Minibinder design against a phosphopantetheine attachment site

The target was a phosphopantetheine attachment site from Actinomycetes, possibly one domain of a larger protein.

Target sequence: MSHEAEIRQFIVSAFAPDIPTDQLPDDLDLLDSGIVNSLGLLRLIAWVGERYGIPVEEQNISPVQFSSVAAIAGFVQDTHSLV

Starting minibinder sequence: SEEVRRAAEELGRASGILIKIVERFVAQVKRGELSKRQRGAMLDFIPEAIKTFIEAAEAIRELALNQ

All structures and effects on binding described here were predicted by computation, and none was measured in a laboratory.

1. Glu48Ser, in the binder's second helix, ranked about the same as the starting design, which remained the reference. Glutamate had rested against target Ser38, whereas serine formed a hydrogen bond to it, and binder Arg24 gained contact with target Asn60. A small polar group apparently served as well as a long charged one.

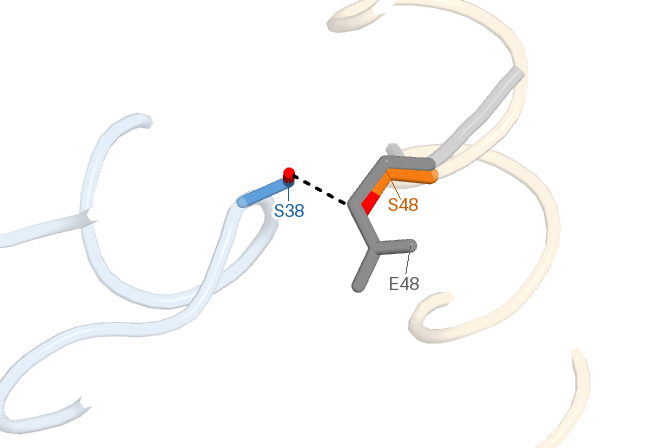
Glu48Ser beside target Ser38, with the old side chain in gray, the new one in orange and the target in blue. Here and below, any dashes link polar atoms that lie close in one sampled model; the text counts only contacts that most of the models share.

2. Glu48Leu ranked worse and was dropped. The binder could not be placed reliably on the target, so leucine's contacts were unknown. Since serine had been tolerated, a reasonable inference was that the spot beside target Ser38 suited a polar side chain better than a hydrocarbon.

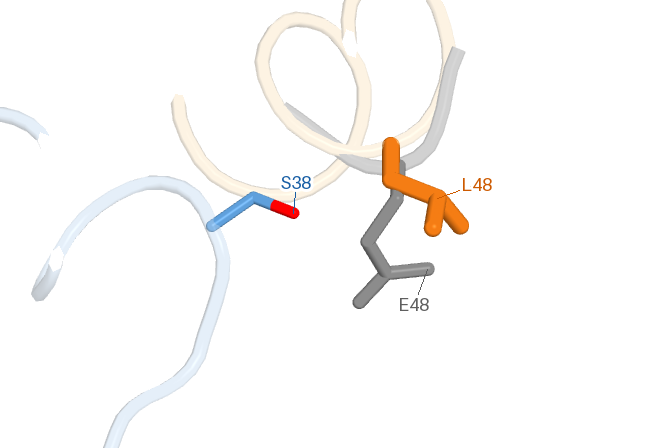
Glu48Leu, shown with target Ser38.

3. Arg13Ala/Ile17Arg, in the first helix, was predicted to be damaging and was not kept. In the reference, binder Arg13 lay against target Ala46, and binder Ile17 covered target Leu42, Ile45 and Ala46. The variant gave no dependable arrangement of the complex. Putting a charge on that nonpolar patch was a plausible cause, although the substitutions were not separated.

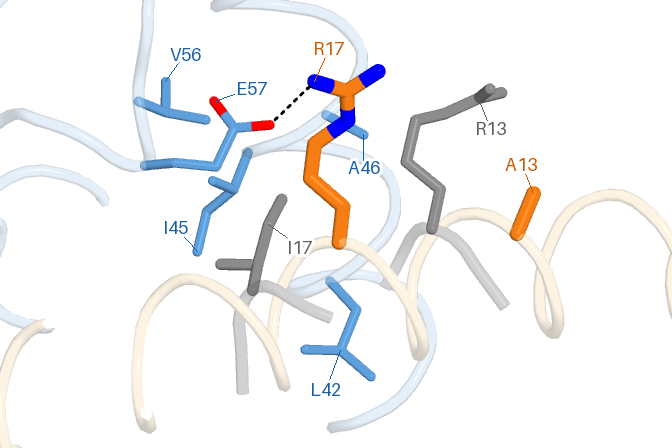
Arg13Ala/Ile17Arg near target Leu42, Ile45, Ala46, Val56 and Glu57.

4. With Glu10Ala, the design ranked worse, and the reference stood. Binder Glu10 had only grazed target Arg43, and the variant's placement was uncertain, so contacts explained little. Alanine may have removed an attraction between opposite charges, which can act without close packing.

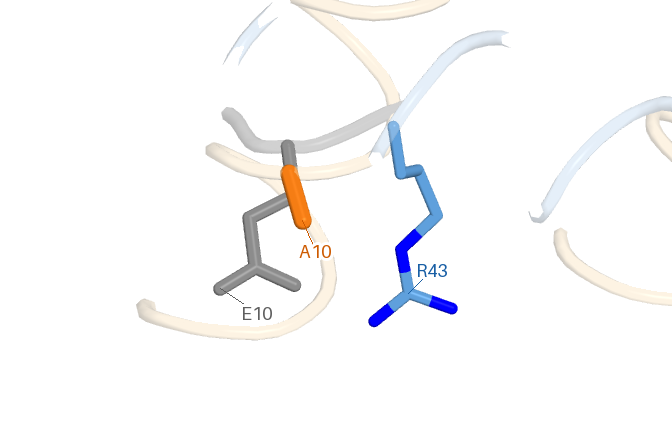
Glu10Ala, shown with target Arg43.

5. Ile17Leu/Glu48Asp ranked better and became the reference. Leucine preserved the contacts with target Leu42, Ile45 and Ala46 and also reached Glu57. Aspartate, one carbon shorter than glutamate, stayed against target Ser38 and added a hydrogen bond to it. Elsewhere, binder Ile21 met target Ile61, binder Gln28 met target Asn60, and binder Arg24 gained a hydrogen bond to the backbone of target Glu58. The helices seemed to fit better overall, but neither substitution could be credited alone.

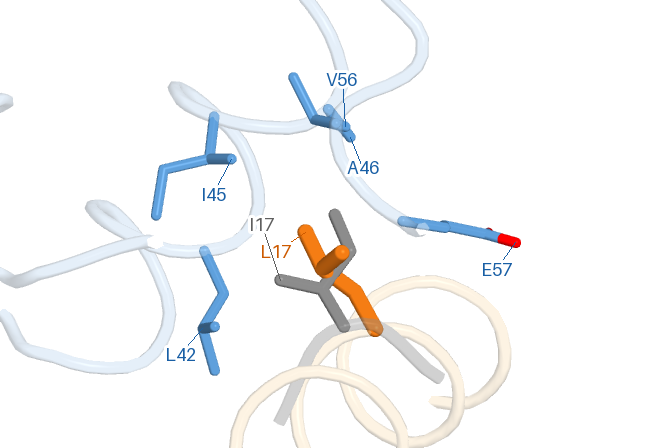
Ile17Leu among target Leu42, Ile45, Ala46, Val56 and Glu57.

6. Glu10Trp was predicted to be damaging, so glutamate stayed. In the current reference, binder Glu10 formed a salt bridge with target Arg43. Tryptophan lay against target Leu39 and Arg43 but offered no complementary charge. Binder Thr52 also gained packing against target Leu39 while losing its hydrogen bond to that residue's backbone and its contact with target Asn37. With both a small and a large neutral replacement ranking worse, the negative charge at position 10 probably mattered.

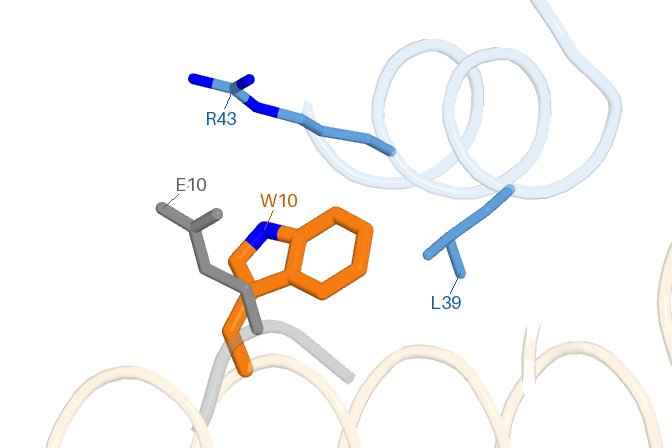
Glu10Trp beside target Leu39 and Arg43.

7. Asp48Ser/Thr52Asp was predicted to be advantageous, and both substitutions were carried forward. Binder Ser48 retained the hydrogen bond to target Ser38, with less packing. Binder Thr52 had touched target Asn37 and hydrogen-bonded to the backbone of Leu39; aspartate touched both residues and bonded to the backbones of target Ser38 and Leu39. These begin a target helix, where exposed backbone NH groups and the helix dipole generally welcome a carboxylate. Such capping could explain the gain, though the paired change left this unproven.

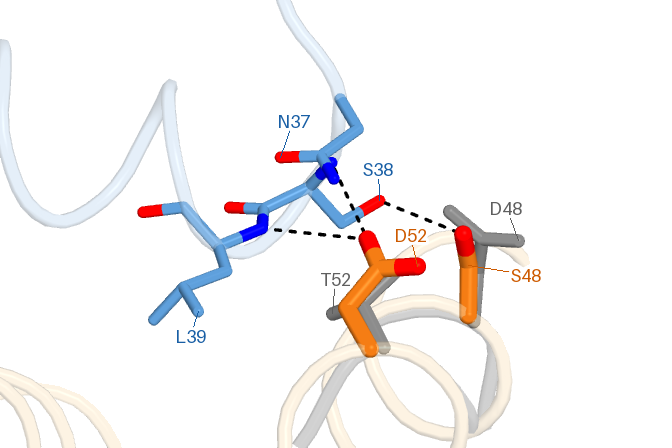
Asp48Ser/Thr52Asp with target Asn37, Ser38 and Leu39.

8. The Arg24Asn design ranked worse and was set aside. Arginine had stretched along target Glu58 and Gln59, hydrogen-bonding to their backbones and to Asn60. Asparagine bonded to and touched only Asn60. Binder Gln28 also lost contact with that target residue, while binder Ile21 gained contact with target Pro63. The shorter side chain presumably could not span this stretch of the target.

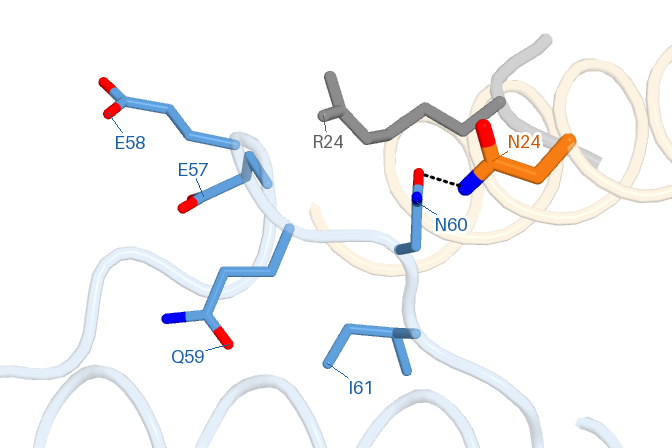
Arg24Asn alongside target Glu57, Glu58, Gln59, Asn60 and Ile61.

9. Asp52Val ranked far worse, and aspartate was retained. Valine still touched target Leu39, but the contact with target Asn37 and the hydrogen bonds to the Ser38 and Leu39 backbones disappeared. A valine side chain cannot accept hydrogen bonds, so this single substitution supported the idea that capping the target helix mattered.

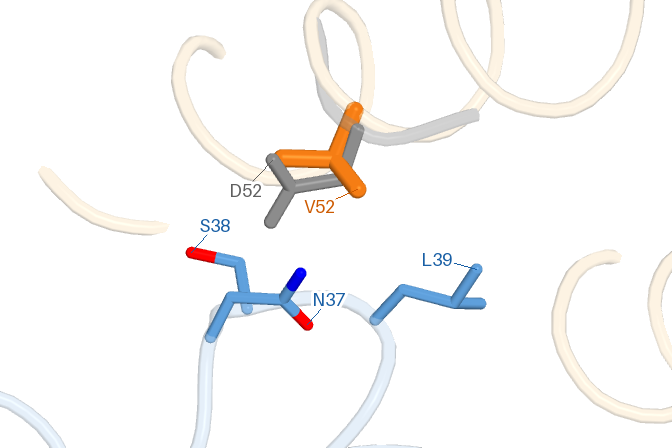
Asp52Val near target Asn37, Ser38 and Leu39.

10. Ala41Ile, in the second helix, ranked better and gave the next reference. Alanine had scarcely reached target Pro63 and Val64, whereas isoleucine settled against both. The larger hydrocarbon side chain likely filled spare room and shielded more nonpolar surface from water.

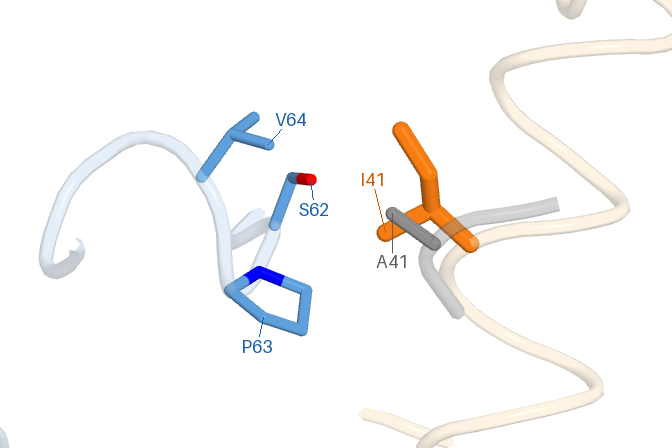
Ala41Ile beside target Ser62, Pro63 and Val64.

11. Arg13Gln was predicted to be tolerated, ranking about level with the reference, which stayed unchanged. By this stage binder Arg13 only brushed target Ala46, and glutamine made no consistent contact. Position 13 thus appeared to contribute little, which also suggested, without proving it, that Ile17Arg had been the costly part of design 3.

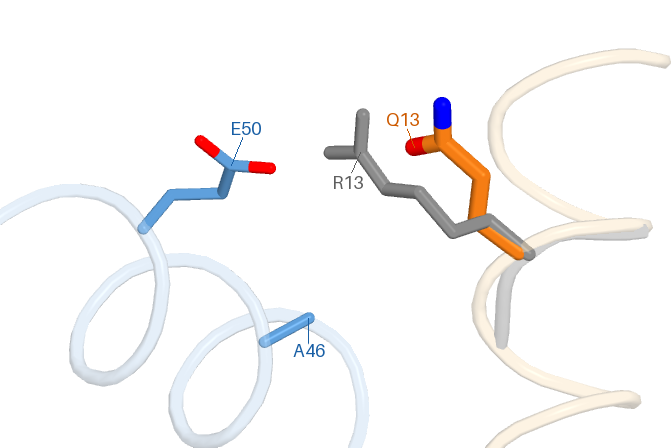
Arg13Gln, shown with target Ala46 and Glu50.

12. Phe45Ile/Ala56Trp was predicted to be severely damaging and was discarded. Binder Phe45 had nestled among target Ser38, Leu41, Leu42 and Pro63, while binder Ala56 sat at the fringe of target Leu39. No reliable bound arrangement emerged for the variant. Loss of the phenyl ring, crowding by tryptophan, or both could have been responsible.

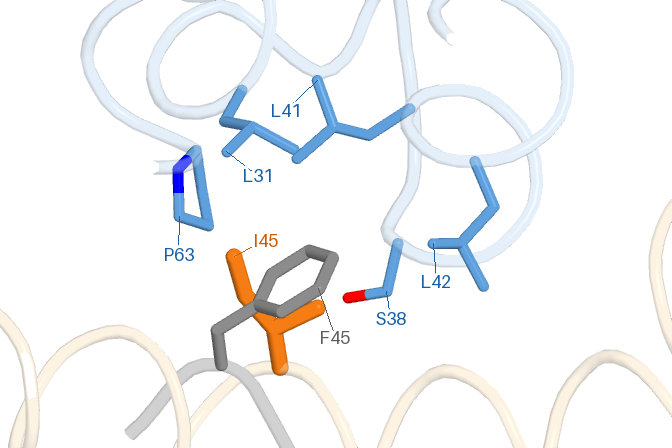
Phe45Ile among target Leu31, Ser38, Leu41, Leu42 and Pro63.

13. Met42Asn/Phe45Leu ranked far worse, leaving the reference in place. Binder Met42 and Phe45 had both leaned on target Pro63, and the new contacts could not be assigned with confidence. Asparagine made one position polar and leucine made the other smaller, so either might have weakened the hydrophobic center of the modelled interface.

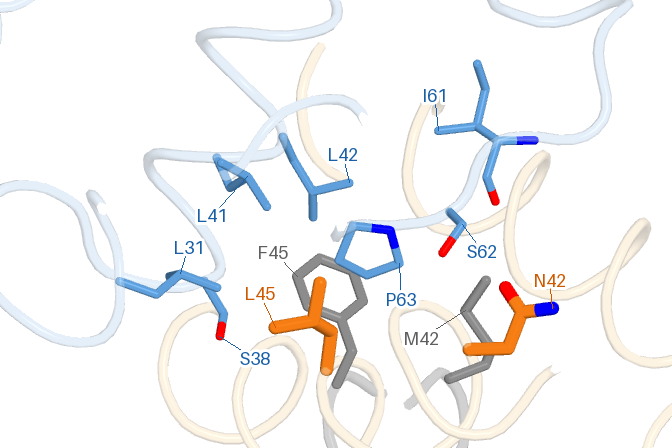
Met42Asn/Phe45Leu overlaid on the reference's pose, with target Leu31, Ser38, Leu41, Leu42, Ile61, Ser62 and Pro63.

14. Phe45Val ranked far worse and was not adopted. The binder's placement was again uncertain, but here replacing the phenylalanine alone was enough to cause a large loss. Its broad ring had bridged the target helix bearing Leu41 and Leu42 and the segment bearing Pro63. Smaller aliphatic side chains probably could not fill that space, a reading consistent with designs 12 and 13.

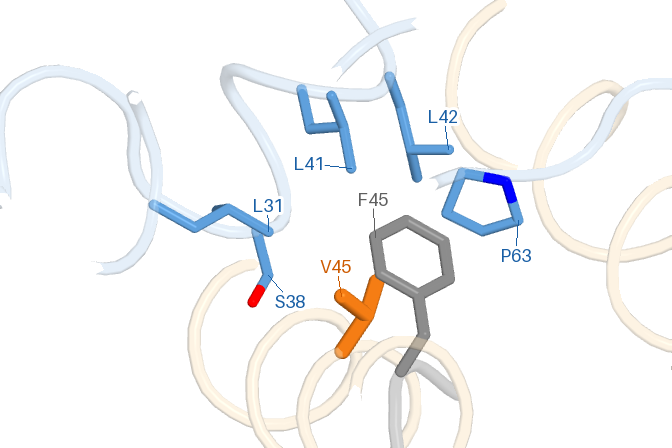
Phe45Val with target Leu31, Ser38, Leu41, Leu42 and Pro63.

15. Ala14Leu, in the first helix, was predicted to be advantageous and entered the reference. Alanine had made only glancing contact with target Leu39, Leu42 and Arg43; leucine packed against all of them. As at position 41, extending a small side chain toward nearby nonpolar surface seemed to improve the fit.

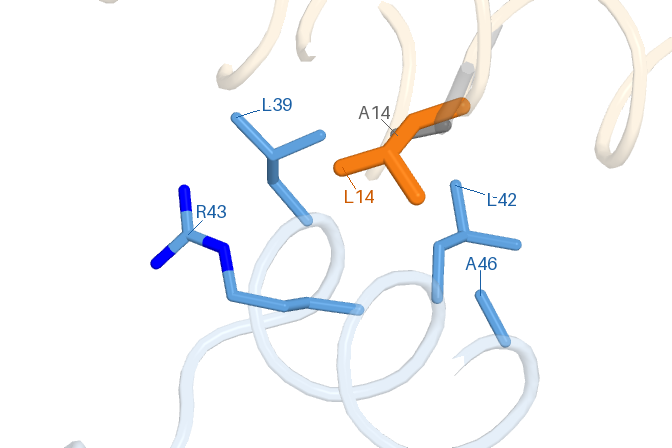
Ala14Leu near target Leu39, Leu42, Arg43 and Ala46.

16. Arg24Ser/Ala56Val ranked far worse and was rejected. Serine kept a hydrogen bond to target Asn60 but lost arginine's packing and backbone hydrogen bonds at target Glu58 and Gln59. Valine made fuller contact with target Leu39 than alanine had. The loss at position 24 echoed design 8 and was a likely contributor, but the effect of valine could not be separated from it.

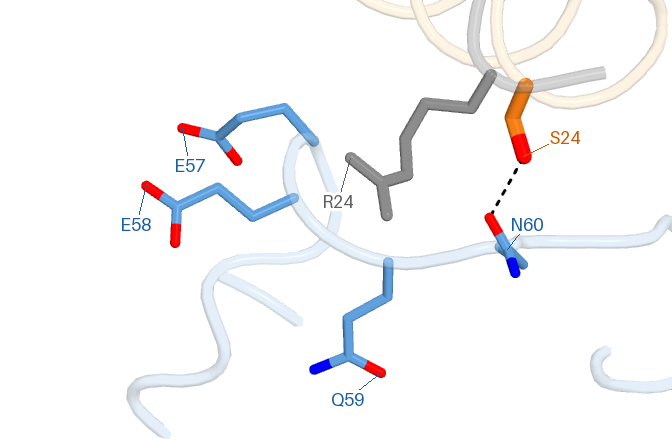
Arg24Ser alongside target Glu57, Glu58, Gln59 and Asn60.

Design 15 was the best overall. It carried Ala14Leu/Ile17Leu/Ala41Ile/Glu48Ser/Thr52Asp, ranked far better than the start, and had a confidently predicted interface.

Final minibinder sequence: SEEVRRAAEELGRLSGLLIKIVERFVAQVKRGELSKRQRGIMLDFIPSAIKDFIEAAEAIRELALNQ

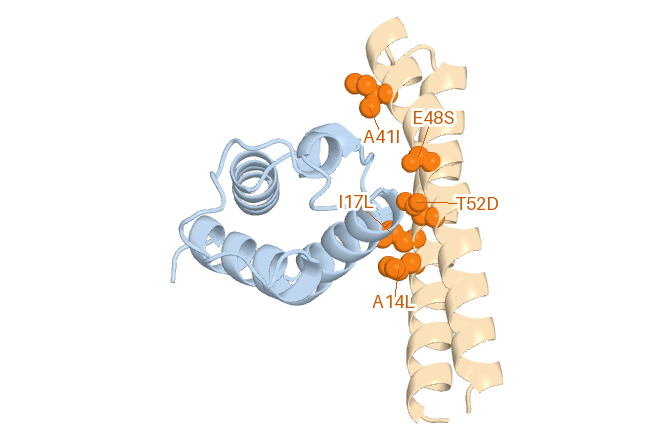
The whole final complex, with the target in pale blue, the binder in pale orange and the side chains that differ from the start as orange spheres.

Against this target, the predictions favored a well-filled hydrophobic center. Binder Phe45 supplied an aromatic ring between target Leu41, Leu42 and Pro63. Leucines at binder positions 14, 17 and 18 covered the target helix face from Leu39 to Ala46, joined by binder Phe53, while binder Ile21, Ile41 and Met42 covered the patch formed by target Ile61, Pro63 and Val64. At positions 14 and 41, a larger aliphatic residue ranked better than alanine.

Around that center, the predictions favored specific polar groups on the binder: aspartate at 52 for the backbone of target Ser38 and Leu39, glutamate at 10 for target Arg43, and a long arginine at 24 for target Glu58 through Asn60. Position 48 accommodated serine or an acidic residue, and position 13 tolerated glutamine. The changes to avoid were shrinking Phe45 or Arg24, removing the charge at 10, placing a nonpolar side chain at 48 or 52 and, less certainly, putting a charge at 17.